Designing a minibinder against Na(+)-translocating NADH-quinone reductase subunit B

A tyrosine on a short helix marked the binding site on this target, Na(+)-translocating NADH-quinone reductase subunit B from Lacimicrobium, of which the sequence may represent one domain. Beside it lay a methionine, a stretch of β-sheet and, beyond that, another helix.

Target sequence: MNFQLESLLRNKPVIEYVGVLSFEMSVYLVQISVDGQRGLVYANDSKPKKFSSLGQIRDLFTDFKVGQAELVHQSAYGEMIGSDEESDNTMRLPIRLGADCSL

Starting sequence of the 91-residue binder: SNVDFEKILIGGKPITEKQIKQFLKEMKEDPKLLEKDLLKVMVKNGISKKKAKRIIRVAFRLIQRIINDGDDKLAEAYIKKFLQPLKKRLQ

This is the structural model for those sequences.
């Protein structure tokens, strides 16, 4: 499912999960769960919204209630170093987003 | 750089918080020198130069972006998750 950014900003739903997706490139994509449905945040076109900083993403969610959030970094890192562990290709780090993130 | 990657990656002791904080400090002060020192140790210990450069570029870019957002604790957490599997591979 695709979540339009304009609709999110208008409706301000409770967000159960935010996944900040970081790849080997310089951009972030944002995945959210709302009412049991998971999908990417889209701009007003047919493409996912690309964010250039974590600060932009923190600003986006300032006025939302967010349950759980994490930074997800995917790369071929584990494969490049010869690791047998699949988790070495995907790094998940808890982060704080939403109205109570100032702690 | 003031980061001793031979001691961190090849030494038998676990990576310490002090070593992670020193890595973060050097990333802020002279990331190119830090990259050069890490590359030397990775290549010396069996990672091809091409792979080592790619690994470092991807990781350092993310670390730098986290630093630019002012989140030093997140940067330290990422540095640890970057270094631990690398240390294990080179042991």
């Amino acid at each position: 499912m695709n979540f339009q950014l304009e609709s999110l900003l208008r409706n301000k739903p409770v967000i159960e999960y935010v996944g900040v997706l970081s790849f080997e490139m310089s951009v972030y994509l944002v995945q959210i769960s709302v009412d049991g449905q998971r999908g990417l945040v889209y701009a007003n076109d047919s493409k996912p919204k690309k964010f250039s900083s974590l600060g932009q993403i923190r600003d986006l969610f300032t006025d939302f209630k967010v349950g759980q959030a994490e930074l997800v970094h995917q790369s071929a890192y584990g494969e490049m170093i010869g690791s047998d562990e699949e988790s070495d290709n995907t790094m998940r780090l808890p982060i704080r987003l939403g109205a109570d993130c100032s702690l | 750089s003031n980061v001793d990657f031979e001691k961190i990656l090849i030494g038998g002791k676990p990576i310490t918080e002090k070593q992670i904080k020193q890595f973060l400090k050097e990333m802020k002060e002279d990331p190119k020198l830090l990259e050069k020192d890490l590359l030397k140790v990775m290549v010396k210990n069996g990672i091809s130069k091409k792979k080592a450069k790619r690994i470092i570029r991807v990781a350092f870019r993310l670390i730098q972006r986290i630093i630019n957002d002012g989140d030093d604790k997140l940067a330290e957490a990422y540095i640890k998750k970057f270094l631990q599997p690398l240390k294990k591979r080179l042991q």

Every structure and change in binding described here was computed, not measured.

The starting binder met the target mainly through its fourth and fifth helices. Binder I55, F82 and P85 surrounded the tyrosine, target Y77, while binder L62, L74 and Y78 covered the sheet. Each step made two edits in the binder and was compared with the running best, initially the starting design.

Step 1. Making M42L and I55F lowered predicted binding. Binder position 42, in helix 3, had no lasting contact with either side chain. In helix 4, F55 lay against target Y77 and M80, as isoleucine had. However, binder F82 slipped off target Y77, and binder Y78 lost its hydrogen bond to target H73. The ring may have displaced helix 5 in this setting. The starting design was kept.

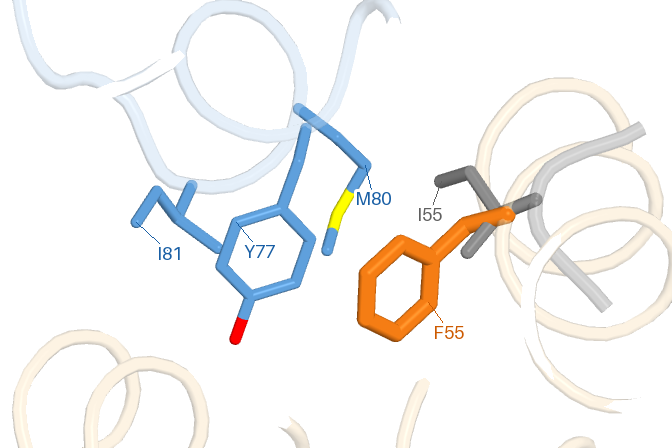
I55F beside target Y77, M80 and I81, with the old side chain gray, the new one orange and the target's residues blue. Each close-up shows one of several predicted models, with close polar atoms joined by dashes; the text goes by what most predictions agree on, which may be fewer bonds.

Step 2. The R61K and P85F variant's affinity was estimated to be lower than that of the running best. In helix 4, R61 had hydrogen-bonded to target S26, whereas the shorter lysine only grazed target E24. In helix 5, F85 still met target Y77 but no longer D88. The backbone hydrogen bonds from binder F82 and L86 to that tyrosine disappeared, suggesting that the end of the helix had shifted.

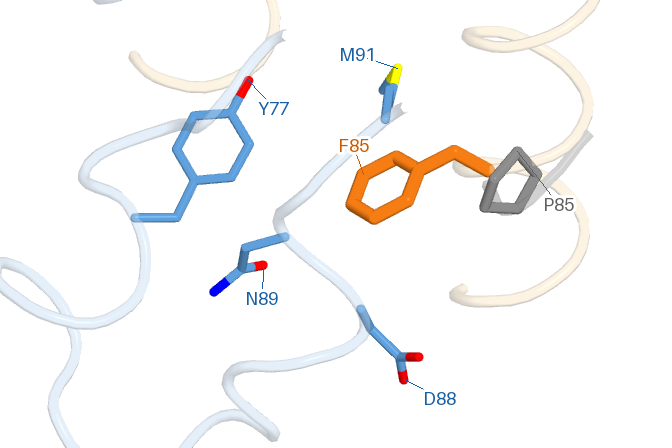
P85F near target Y77, D88 and M91, with the old binder laid onto the new pose.

Step 3. As a result of Q84E and P85R, predicted affinity decreased. Binder position 84 stayed clear of the target. R85 left the proline's partners, target Y77 and D88, to lie along M91 and hydrogen-bond to the backbone of T90. Binder F82 again lost its backbone bond to target Y77. The new contacts apparently did not make up for a looser hold on the tyrosine.

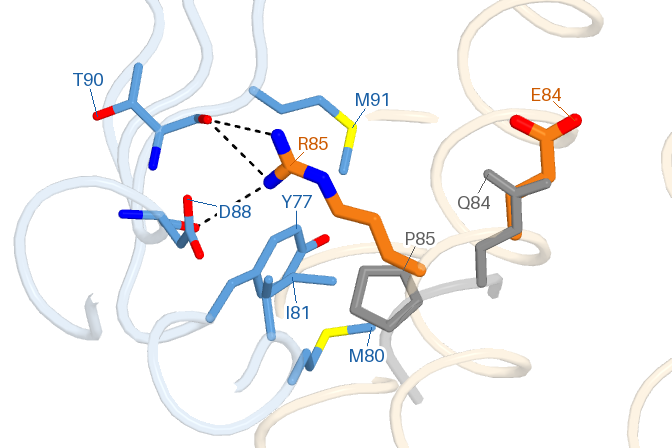
P85R and Q84E, with target Y77, D88, T90 and M91.

Step 4. For R65L and R89M, the prediction was a steep fall in binding. R65, in helix 4, had hydrogen-bonded to target Y28 and the backbone of S26 and S52. R89, in helix 5, had bonded to the backbone of target I81. Neither leucine nor methionine has a side chain that can donate such bonds, a plausible cause. The variant could not be placed reliably, so its contacts were unknown.

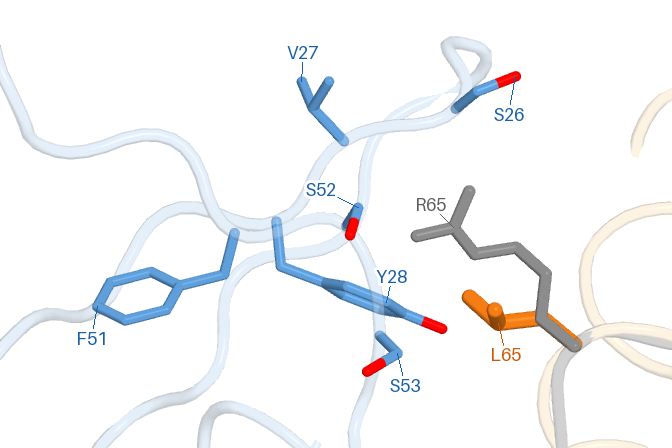
R65L near target S26, Y28 and S52, with the variant laid onto the earlier design's pose.

Step 5. The pair I47M and R54K was predicted to destabilize binding. Binder I47, in a loop, had only brushed target I81. R54, in helix 4, had formed a salt bridge with target E24 and rested against M80. Lysine keeps the charge with less reach and fewer hydrogen-bond donors, but the variant's placement was too uncertain to show whether this mattered.

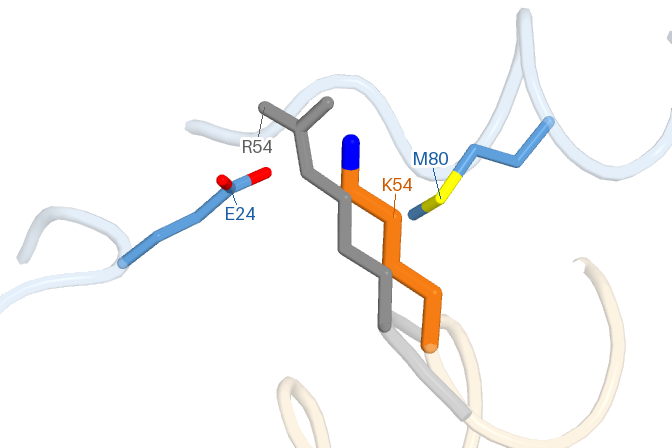
R54K beside target E24 and M80.

Step 6. Making L74Y and P85A sent predicted binding sharply down. Binder L74, in helix 5, had fitted against the hydrophobic target residues L93 and I95, where tyrosine may have been too bulky. Alanine removed the proline ring that had lain against target Y77. No dependable model of the complex emerged, and either edit could have been responsible.

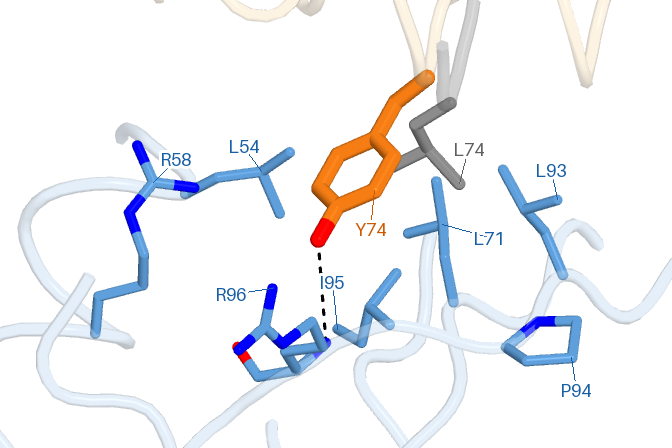
L74Y among target L54, L71, L93 and I95.

Step 7. The R65V and L86V variant's affinity was estimated to be far below that of the running best, and its pose was unresolved. Valine, like leucine before it, could not supply binder R65's hydrogen bonds. Binder L86 had bonded to target Y77 through its backbone, which valine retains, although β-branched residues suit helices poorly. Both nonpolar replacements at 65 had thus accompanied large losses, each with a second edit.

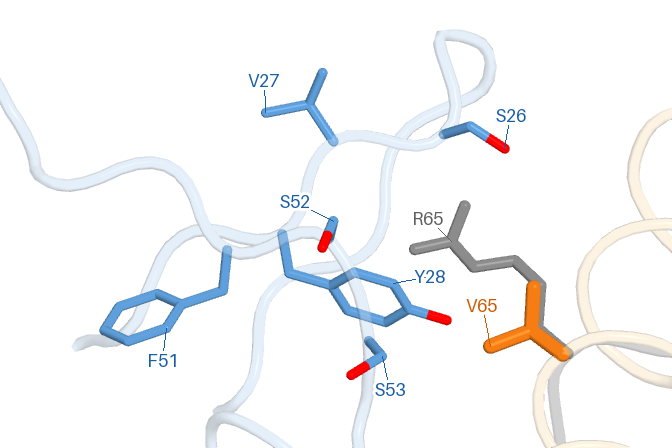
R65V near target S26, Y28 and S52.

Step 8. With D71S and Y78H, computed affinity decreased greatly. Binder D71, in the loop between helices 4 and 5, had formed a salt bridge with target R58, which neutral serine could not. Binder Y78 had covered target H73, M91 and L93 and hydrogen-bonded to the histidine. A smaller, more polar ring probably covered that patch less well, though no trustworthy pose was available to confirm it.

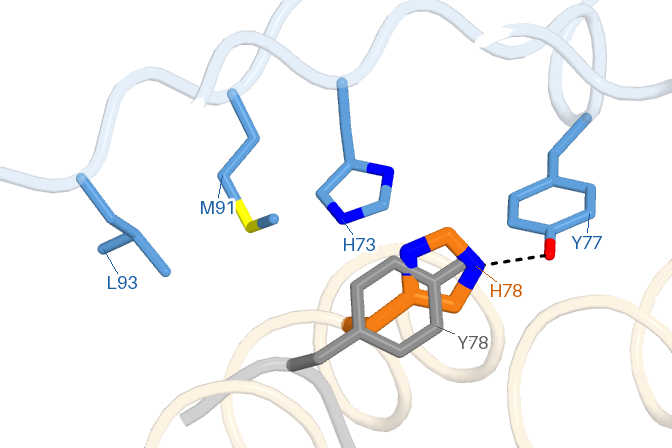
Y78H with target H73, Y77, M91 and L93.

Step 9. The forecast for Y78R and F82L was much weaker binding. The edits removed both aromatic rings from the contact face of helix 5. Arginine put a flexible, charged chain at a position facing target M91 and L93, and leucine offered less flat surface to target Y77. The variant's position was again uncertain, so these explanations rested on the earlier contacts.

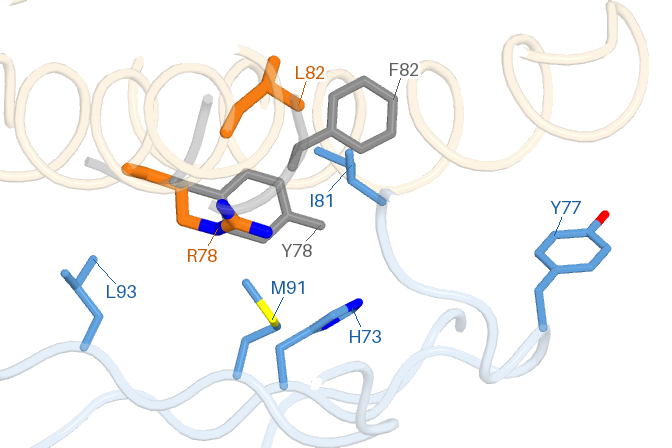
Y78R and F82L with target H73, Y77, M91 and L93.

Step 10. R54K with D71N was judged destabilizing for predicted binding. Binder K54 still touched target M80 but made no salt bridge to E24, and the uncharged N71 let go of target R58. Binder K51 gained contact with target M80, while Y78 lost its bond to target H73. Losing charge pairs on both sides of the interface was a likely cause.

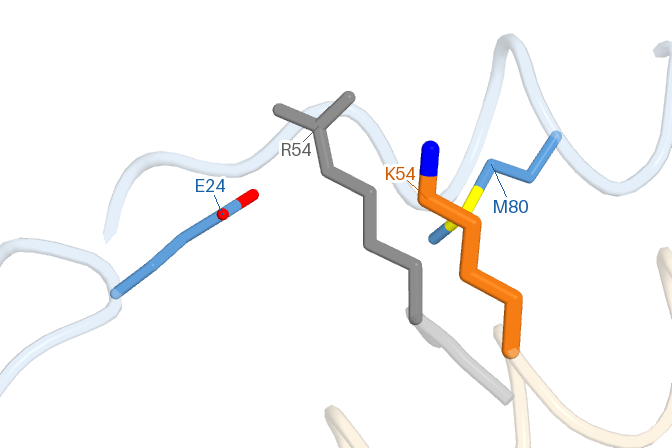
R54K with target E24 and M80.

Step 11. Making A77Y and K81Y reduced predicted binding severely. Both binder positions lay in helix 5 over target L93, which the alanine had skimmed and the lysine had leaned against. Two large rings a turn apart may have crowded the helix off the sheet, but the complex was too poorly defined to tell.

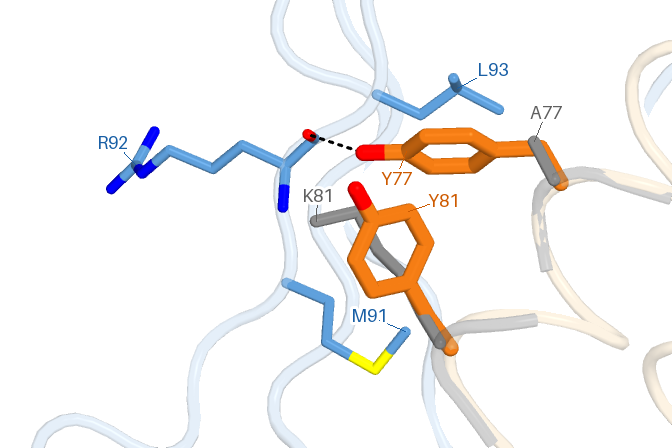
K81Y and A77Y over target M91, R92 and L93.

Step 12. The Y78F and L86E variant's affinity was estimated to fall below that of the running best. Binder F78 still covered target H73, M91 and L93 but lacked the hydroxyl for a hydrogen bond. At binder position 86, the backbone bond to target Y77 vanished. Binder R54 and I55 also left target M80, and a new salt bridge between binder K51 and target E79 apparently did not compensate. The starting design remained the running best.

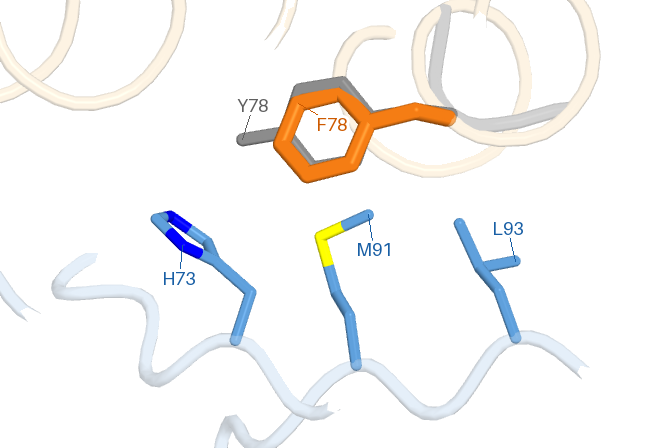
Y78F against target H73, M91 and L93.

Step 13. As a result of M42L and L62M, predicted affinity increased greatly. Binder position 42 again made no lasting contact. In helix 4, L62 had touched target Y28 and H73, and methionine kept both while extending to S22 and L71. Its longer, unbranched chain probably filled this part of the sheet better, although a contribution from M42L could not be excluded. Binder K51 gained contact with target M80, and L86 lost its backbone bond to target Y77. Both edits were carried forward in the new running best.

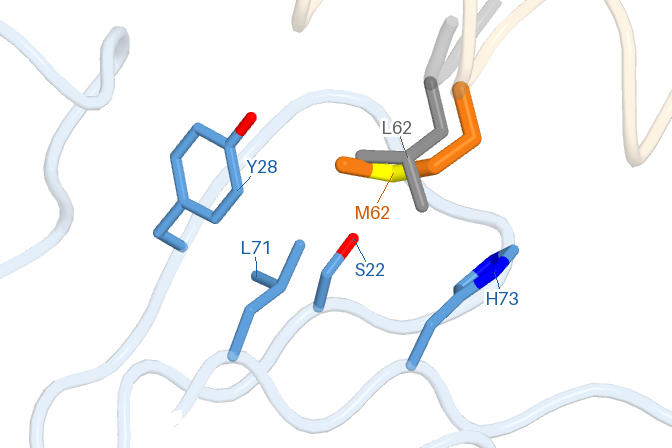
L62M against target S22, Y28, L71 and H73.

Step 14. For I55F and D71Y, the prediction was stronger binding. Binder F55 kept target Y77 and M80, exchanging I81 for A76. Y71 replaced the salt bridge to target R58 with a hydrogen bond and laid its ring against target L54 and L103, a hydrophobic surface too distant, presumably, for a small polar residue. Binder R54 switched from target E24 to E79, while binder I47 settled against target M80 and V58 against target S75. I55F had accompanied a loss in step 1, so the gain may have come from D71Y or depended on M62. Both edits joined the running best.

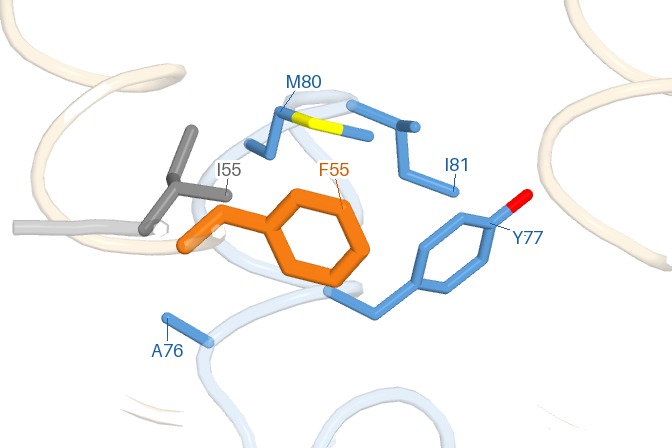
I55F beside target A76, Y77, M80 and I81.

Step 15. L42F with I66V was predicted to be strongly destabilizing for binding, and gave no reliable pose. Binder L42 had only grazed target M80, and I66, in helix 4, had lightly touched target L54 and L71. Such slight contacts did not explain the loss. The edits may have disturbed the binder's own packing, and neither was kept.

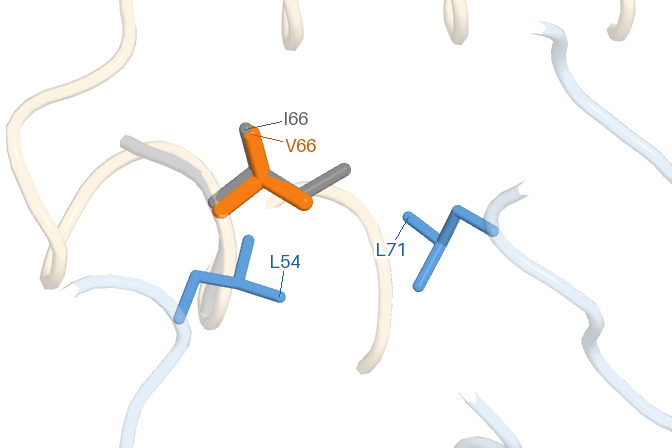
I66V near target L54 and L71.

Step 16. Making F55L and P85I lowered predicted binding substantially. Binder L55 retained target M80 but lost A76 and Y77. I85 only brushed target Y77 and M91, without the backbone hydrogen bond to the tyrosine seen with proline. The contacts gained by binder I47, R54 and V58 in step 14 also disappeared. The binder seemed to have loosened on both sides of target Y77.

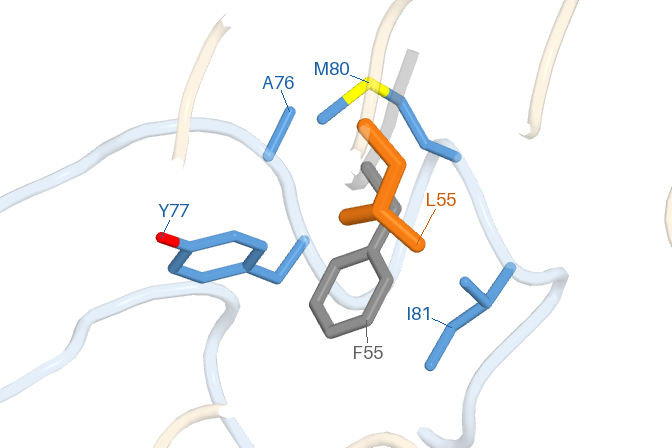
F55L beside target A76, Y77, M80 and I81.

The best design overall was that of step 14, carrying M42L, I55F, L62M and D71Y. Its interface was modelled with confidence, and its predicted binding was far stronger than that of the starting design.

Final sequence: SNVDFEKILIGGKPITEKQIKQFLKEMKEDPKLLEKDLLKVLVKNGISKKKAKRFIRVAFRMIQRIINDGYDKLAEAYIKKFLQPLKKRLQ

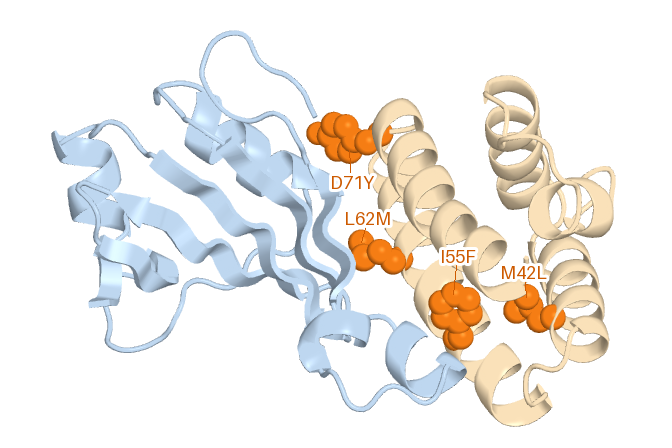
The final complex, with the target pale blue, the binder pale orange and the side chains that differ from the start as orange spheres.

Because edits came in pairs, the preferences at single positions are inferences. The predictions favored a binder that enclosed target Y77 between phenylalanine at 55 and proline at 85. Over the sheet, they favored a long, flexible methionine at 62, leucine at 74 and tyrosine at 78, whose ring and hydroxyl both engaged the target. At the edges, they favored arginine at 65 for hydrogen bonds to the target backbone, arginine at 54 near a target glutamate, and tyrosine at 71 to cover target L54 and L103 while bonding to R58.

The changes to avoid, by the same predictions, were nonpolar residues at binder position 65, replacement of P85 or Y78, small neutral residues at 71, and added rings at 74, 77 and 81. The favored design extended its hydrophobic contact while keeping polar partners for the target's backbone and charged side chains.